# Shaping a minibinder against a YCII-related protein

The target is a YCII-related domain-containing protein from Actinomycetes: MPTFAVTYSYSDDTAAGRDQHRPRHVEFLQSQFDGGRLVKSGPFGPDEAPGALLLITGESKADVEALMDQDPFFQNDRVEERSIRQWNIFFGANEK

The starting design is an 87-residue minibinder: EKIVAELNGLPLVYNEERGKLELEANSKEEIEKILEDEETYKRLLEAMKKYNISMAILRAKDGTIYAFYLFDGKITGPYYSPNGRLQ

Structure prediction before any mutation:
């Protein structure tokens, strides 16, 4: 099943709103991790603009878009920009 | 801000403005001792449930965070962040 790189960009003015929705957001991600749709994720480092990378499996970009539309952060306008791009592993394909 | 518990000598404080339980430690090792000790770990989780507070943030001076979340009656965590940024 293909893997997609999903990135979120956050703005400073959504920080409090993100904390309001973060427990639901983390529960959503936990359930996708447990179900195998979320492979890995994490926020960008402190020297980068605020945001996150999420590696999501899906049959197509549309499938991943539909799944990620259910993220409480996205549903509540706490994501400034979202991108979804298929990500093909070139190095590390034999590591799990 | 009100102290709602004491964990291994450190105050667990409710931050009304941010709606979170917060604990400040000198090092991540102090936090890890709290999480490894059944009594203090239980006290943290009980405070979240008793006060129905959805986030608890244990923060060290070097920026390290351990986070817990309460949603739908269930607590998840700890979630570790080496630099203070959360998912």

The site has three parts. A target helix carrying D19, R22, P23, R24, V26, E27 and Q30 faces the binder's strands. A target loop, P43 to P50, receives binder R85. Between them, target L29, S41 and G42 meet the binder's last residue, Q87.

All structures and binding effects here come from evaluating computer models, and none is measured. Mutations always refer to the binder, and each candidate is built from and compared with the best design so far, the incumbent.

## The binder's strands and tail

Candidate 1 combines Y69G, F71L, L86F and Q87E. On the target, Y69 touches R22, P23 and V26, F71 touches R24 and E27, L86 touches R22, and Q87 hydrogen-bonds to R22, S41 and G42. What do the four mutations do together?

Result: Predicted affinity is lower, and the binder cannot be placed reliably. Losing the tyrosine ring is a plausible cause, but the mutations cannot be separated here.

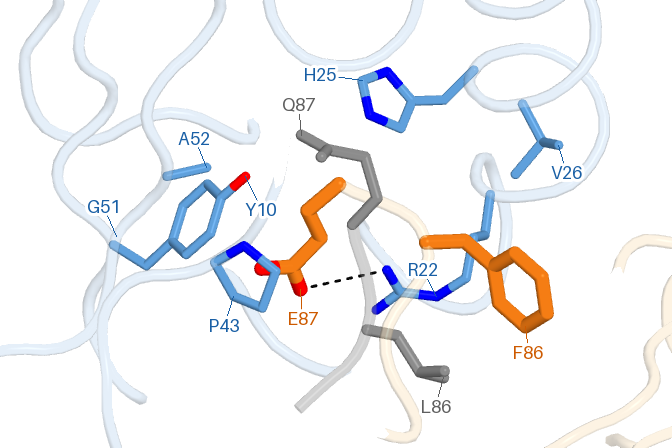
Q87E and L86F near target R22, H25, V26 and P43, with old side chains gray, new ones orange and target residues blue. Each close-up shows one of several predicted models, with close polar atoms joined by dashes; some don't hold up in repeat predictions, and the text doesn't count them.

Candidate 2 makes M55R, replacing a methionine that rests against target P23. How does a positive charge fare here?

Result: Predicted binding is essentially unchanged, and the incumbent stays. R55 touches target D19, while binder K20 loses its salt bridge to that residue and binder Q87 fits less closely against target S41. Gains and losses may cancel.

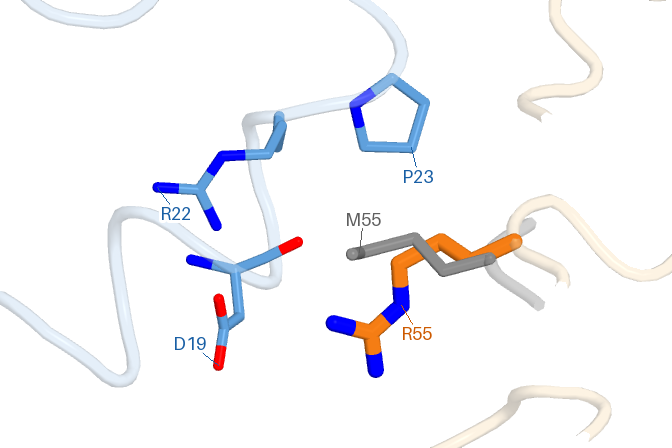
M55R beside target D19, R22 and P23.

Candidate 3 makes Y14L at a strand position with no steady target contact. Does exchanging the ring for leucine matter?

Result: It scores about level with the incumbent and is not kept. Its placement on the target is uncertain, so the contacts offer no explanation.

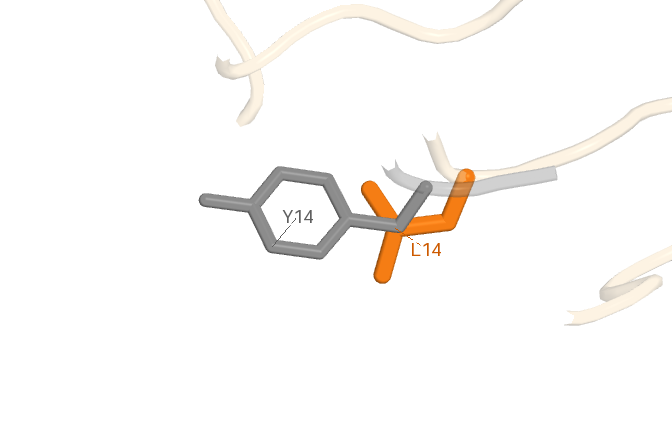
Y14L, with no target residue close enough to draw.

Candidate 4 joins S54G, M55H, N83D and Q87R. Binder S54 and M55 touch target P23, N83 touches target P46, and Q87 lies against target L29, S41 and G42. How does this set compare?

Result: The set is computed to be unfavorable, with no dependable bound arrangement. Contacts with all three parts of the site are altered, so no single mutation can be blamed.

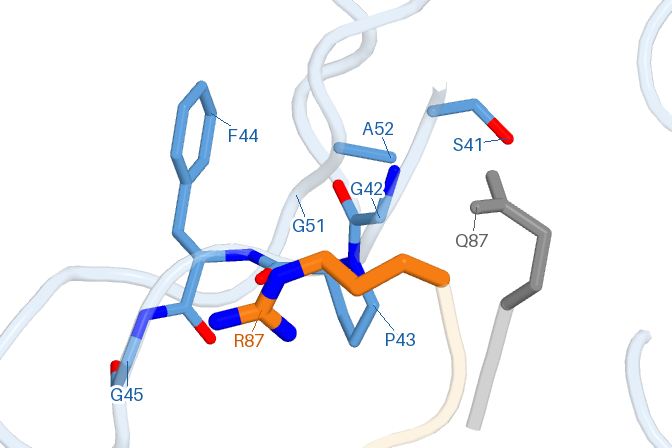
Q87R, laid onto the earlier design's pose, near target S41, G42, P43 and F44.

Candidate 5 makes E24S. This binder glutamate has no lasting contact with the target. What follows from removing its charge?

Result: Predicted affinity is about the same, and the mutation is left behind. Serine does not engage the target either, which probably explains the indifference.

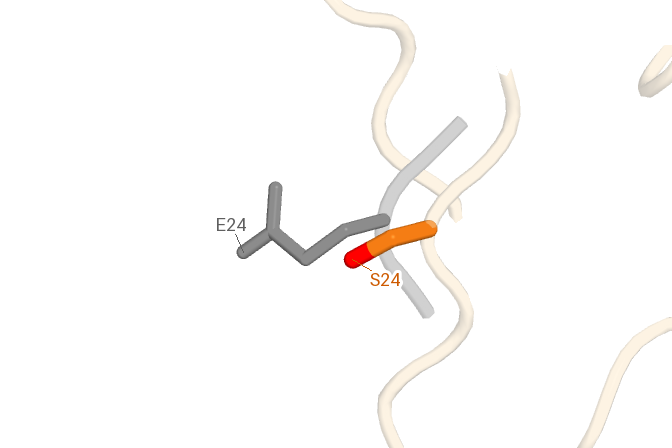
E24S, with no target residue near enough to show.

## Contacts with the target's loop, helix and strand

Candidate 6 carries M55A, L70P, F71R and R85Y. Binder M55 touches target P23, which L70 only grazes, F71 meets target R24 and E27, and R85 lies along the target loop. What is the combined effect?

Result: Predicted binding is reduced, and the binder's position is unresolved. Proline lacks the backbone NH used in strand pairing and may disturb the sheet, though any of the four mutations could contribute.

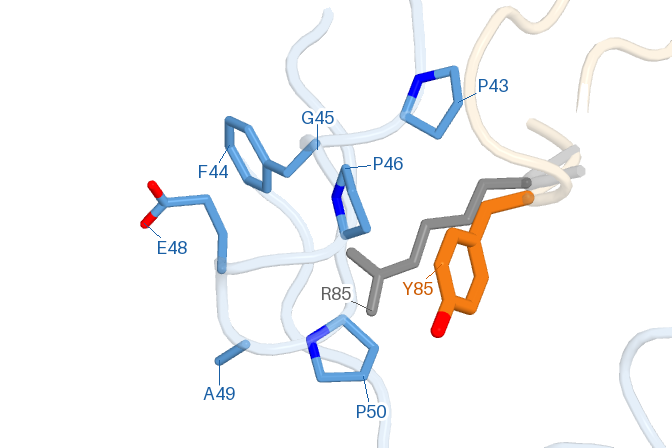
R85Y beside the target loop from P43 to P50.

Candidate 7 makes R85G alone. The arginine lies against target P43, G45, P46 and P50 and hydrogen-bonds to the backbone of target F44, G45 and E48. What happens without its side chain?

Result: The candidate scores below the incumbent and has no reliable placement. Arginine can donate hydrogen bonds to several backbone carbonyls at once, so it probably anchors the tail in a way glycine cannot.

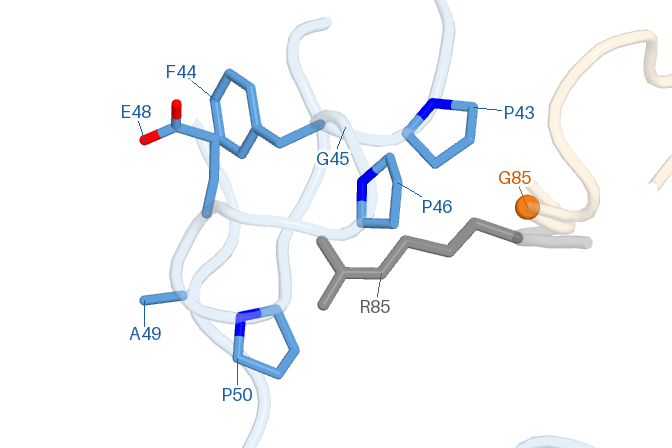
R85G with target P43, F44, G45, P46 and E48.

Candidate 8 makes Y69S, exchanging the ring that covers target R22, P23 and V26 for a short side chain that also bears a hydroxyl. How does it fare?

Result: Y69S is predicted to impair binding, and no clear binding mode emerges. Proline and valine offer a nonpolar patch that serine is probably too small and polar to cover.

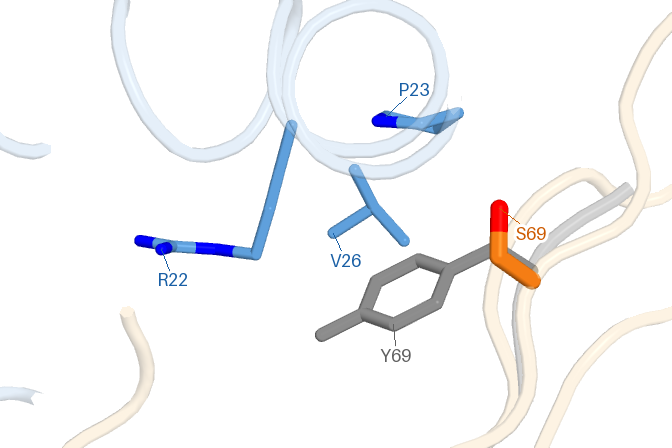
Y69S opposite target R22, P23 and V26.

Candidate 9 makes Q87D. Glutamine touches target L29 and hydrogen-bonds to target S41, the G42 backbone and, through its own backbone, target R22. What does a shorter, acidic residue do?

Result: Predicted affinity is lower, with the bound geometry left uncertain. Aspartate has less reach, lacks the amide donor and adds a charge, any of which could matter.

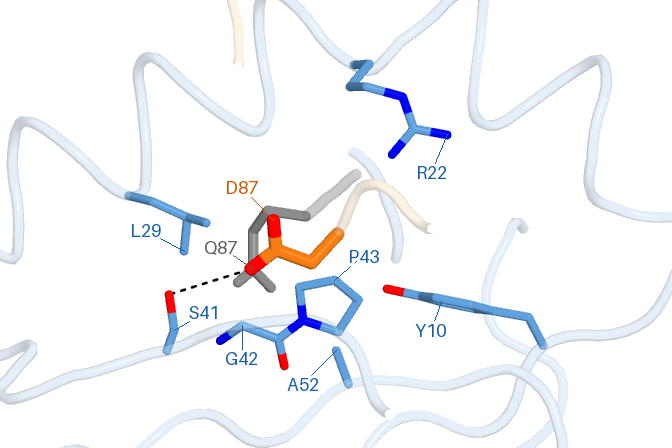
Q87D among target R22, L29, S41 and G42.

Candidate 10 makes Y69E, putting a negative charge where tyrosine meets target R22, P23 and V26. Which way does the prediction move?

Result: The mutation is computed to be unfavorable. The modelled complex is too uncertain to establish a salt bridge with target R22. As with serine, the likely cost is lost cover over the nonpolar patch.

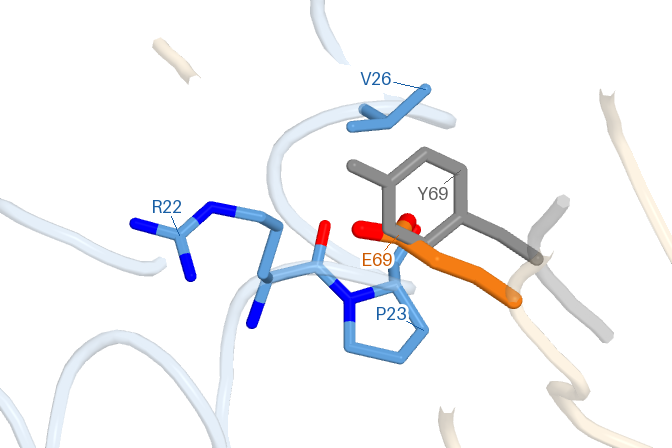
Y69E facing target R22, P23 and V26.

Candidate 11 makes R85K, keeping the positive charge where arginine bonds to the target loop's backbone. How does lysine compare?

Result: It scores below the incumbent, without a well-defined pose. Charge alone seems insufficient, perhaps because a single amine cannot span the acceptors that arginine's broad guanidinium group reaches.

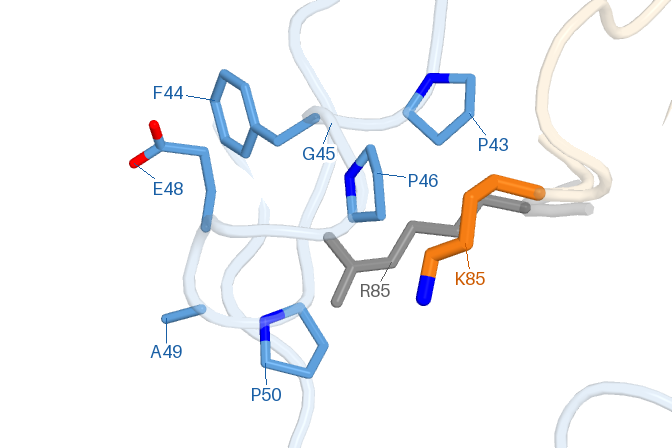
R85K alongside target F44, G45, P46 and E48.

Candidate 12 makes R85H, placing a polar ring where arginine runs past target P43, P46 and P50. What is the effect?

Result: Predicted binding is reduced, and the placement is again doubtful. Histidine is probably too short to reproduce arginine's hydrogen bonds. The starting design remains the incumbent.

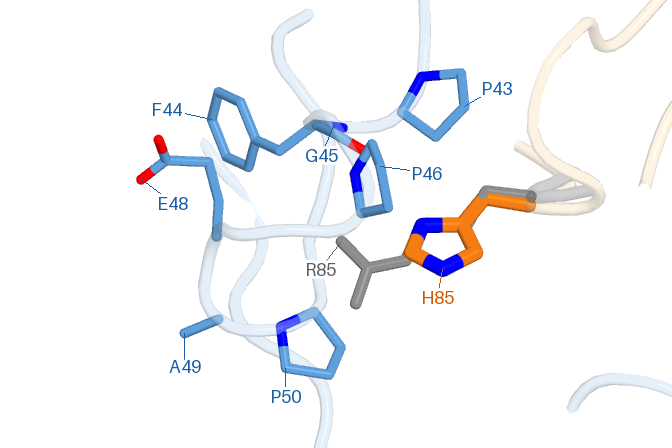
R85H near target P43, G45, P46 and P50.

## The target helix around E27

Candidate 13 makes T76L. The threonine sits on a binder strand and has no steady target contact. What does a longer, nonpolar side chain do?

Result: Predicted affinity is much higher, and this candidate becomes the incumbent. L76 reaches target V26 and E27. It probably extends the buried surface by covering the valine and the carbon portion of the glutamate.

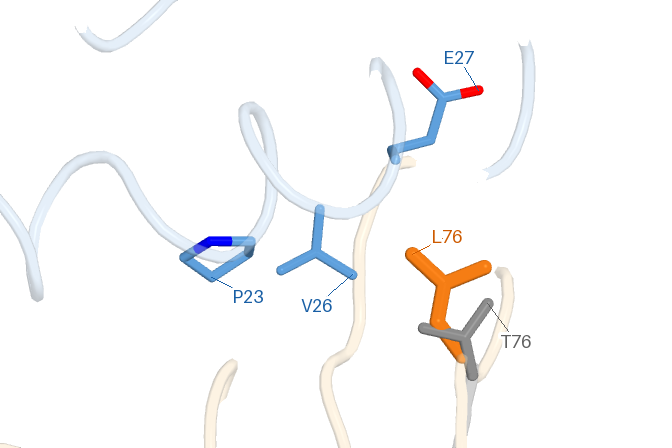
T76L beside target P23, V26 and E27.

Candidate 14 makes F71I. In the new incumbent, this phenylalanine touches target P23, R24 and E27. How does a smaller, branched side chain fare?

Result: F71I is predicted to improve binding and is carried forward. I71 keeps the same partners. Binder D72 gains a salt bridge with target R24, although it also nears the like-charged target E27, and the backbone of binder L86 gains a hydrogen bond to target R22. Isoleucine suits strands, and its smaller bulk may let the surfaces settle closer.

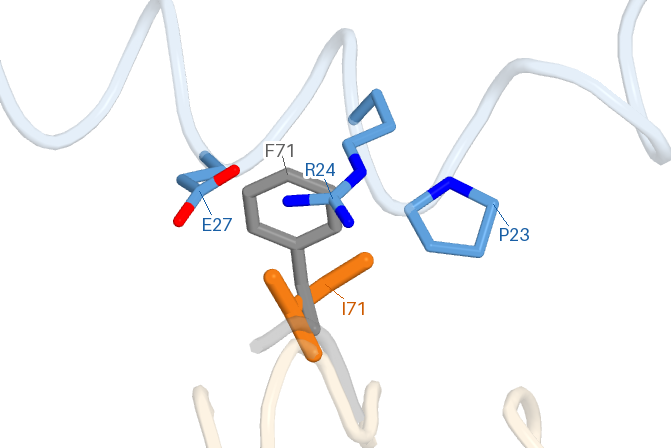
F71I against target P23, R24 and E27.

Candidate 15 makes I71K, introducing a positive charge where isoleucine contacts target P23, R24 and E27. What happens to predicted affinity?

Result: It is much lower, so isoleucine stays. K71 forms a salt bridge with target E27 but leaves target P23, and the new bonds from binder D72 and L86 disappear. An exposed ion pair apparently cannot repay those losses, and target R24 may also repel the lysine.

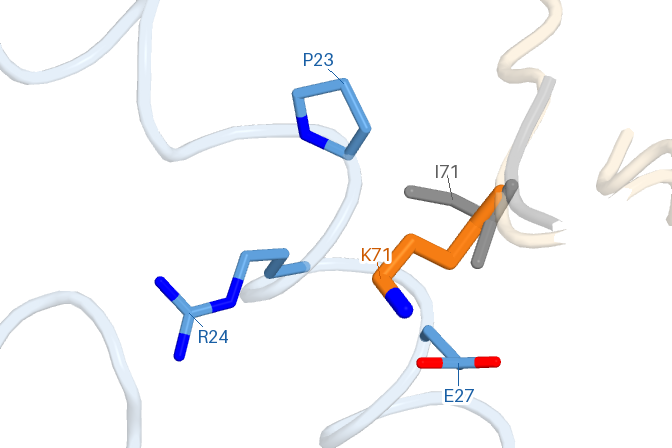
I71K with target P23, R24 and E27.

## The binder's C-terminal tail

Candidate 16 makes Q87E on its own. Glutamine sits against target L29, S41 and G42, and glutamate has nearly the same shape. How does the exchange fare?

Result: The candidate scores below the incumbent. E87 keeps glutamine's contacts, while binder L86 loses its backbone hydrogen bond to target R22. Together with Q87D, this suggests that a negative side chain is costly here even at the original length, perhaps because it must shed water to fit.

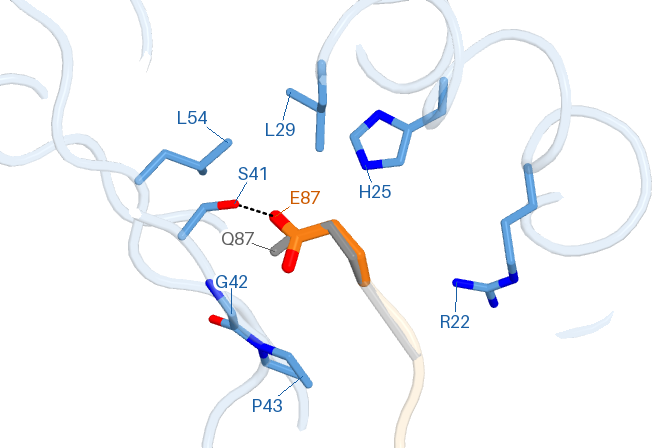
Q87E among target R22, H25, L29, S41 and G42.

Candidate 17 makes R85Y alone, replacing the arginine that hydrogen-bonds to target F44, G45 and E48. What does an aromatic ring do beside this proline-rich loop?

Result: Predicted binding is reduced. Y85 touches target P43 and P46 but makes none of those hydrogen bonds. Binder N83, L86 and Q87 also lose contacts, although binder Y79 fits closer to target Q30. As with the other replacements for R85, the missing bonds to the target backbone are the likely cost.

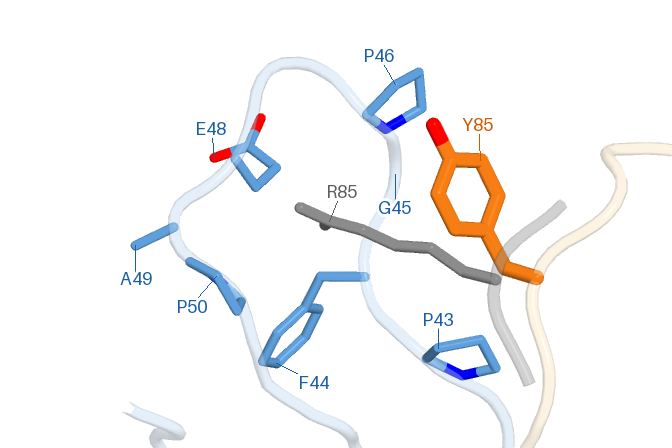
R85Y next to target P43, F44, G45, P46 and E48.

## The target helix and neighboring strands

Candidate 18 makes I71V, trimming one carbon from the side chain that meets target P23, R24 and E27. What does the trim do?

Result: It is computed to be favorable, and V71 joins L76 in the incumbent. Valine keeps the same partners, while binder M55 loses a contact with target R22. These contacts do not explain the gain, though a compact nonpolar residue may simply fit with less strain.

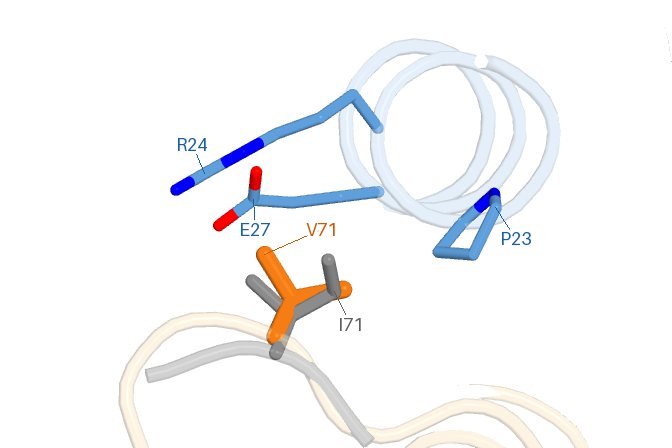
I71V facing target P23, R24 and E27.

Candidate 19 combines Y14L, N26D, M55R and Q87H. Binder Y14 and N26 have no steady target contact, M55 touches target P23, and Q87 meets target R22, L29, S41 and G42. How does the combination compare?

Result: It scores above the incumbent and replaces it. Binder L14 and D26 stay out of the interface. R55 touches target P23 and forms a salt bridge with target D19, as binder K20 loses its own. H87 lies against target L29, S41, G42, P43 and L54 and hydrogen-bonds to S41, while its backbone bond shifts from target R22 to H25. Binder L76 loses touch with target V26. The ring's broader fit and the new salt bridge may both help, but neither is isolated, and M55R alone was neutral in the starting design.

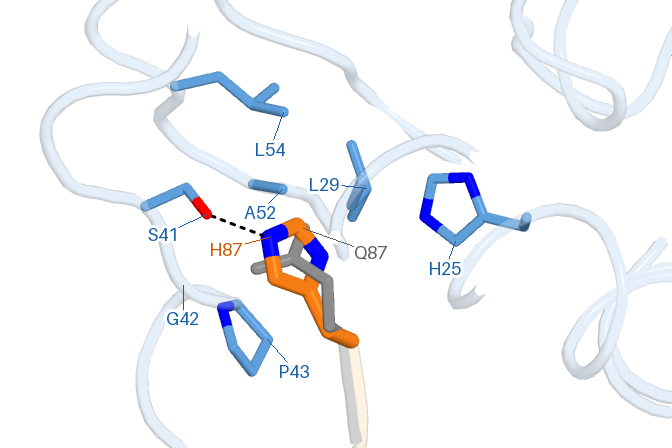
Q87H among target H25, L29, S41, G42, P43 and L54.

## The whole interface

Candidate 19 is the best design overall, with predicted binding far above the start. It carries Y14L, N26D, M55R, F71V, T76L and Q87H, and its interface is modelled with confidence.

Its sequence is: EKIVAELNGLPLVLNEERGKLELEADSKEEIEKILEDEETYKRLLEAMKKYNISRAILRAKDGTIYAFYLVDGKILGPYYSPNGRLH

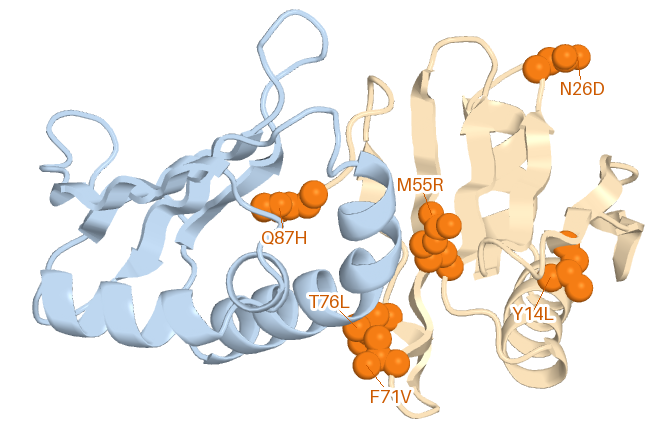
The final complex, with the target pale blue, the binder pale orange and side chains that differ from the start as orange spheres.

Against the target helix, the predictions favor nonpolar cover of suitable size. Binder Y69 lays its ring over target R22, P23 and V26, and leucine at binder position 76 brings a large predicted gain. At binder position 71, valine scores above isoleucine, which scores above phenylalanine. Polar contacts line the rim, pairing binder R55 with target D19, binder D72 with target R24 and binder Y79 with target Q30, though their separate contributions are unknown.

In the binder's tail, the predictions favor arginine at 85 to hydrogen-bond with the target loop's backbone. Position 87 appears to suit an uncharged hydrogen-bonding residue, glutamine or histidine, beside target S41.

The predictions argue against small or acidic replacements for binder Y69, acidic side chains at 87, and exchanging R85, even for lysine. They argue strongly against lysine at 71, where one salt bridge comes at the expense of the contacts around it.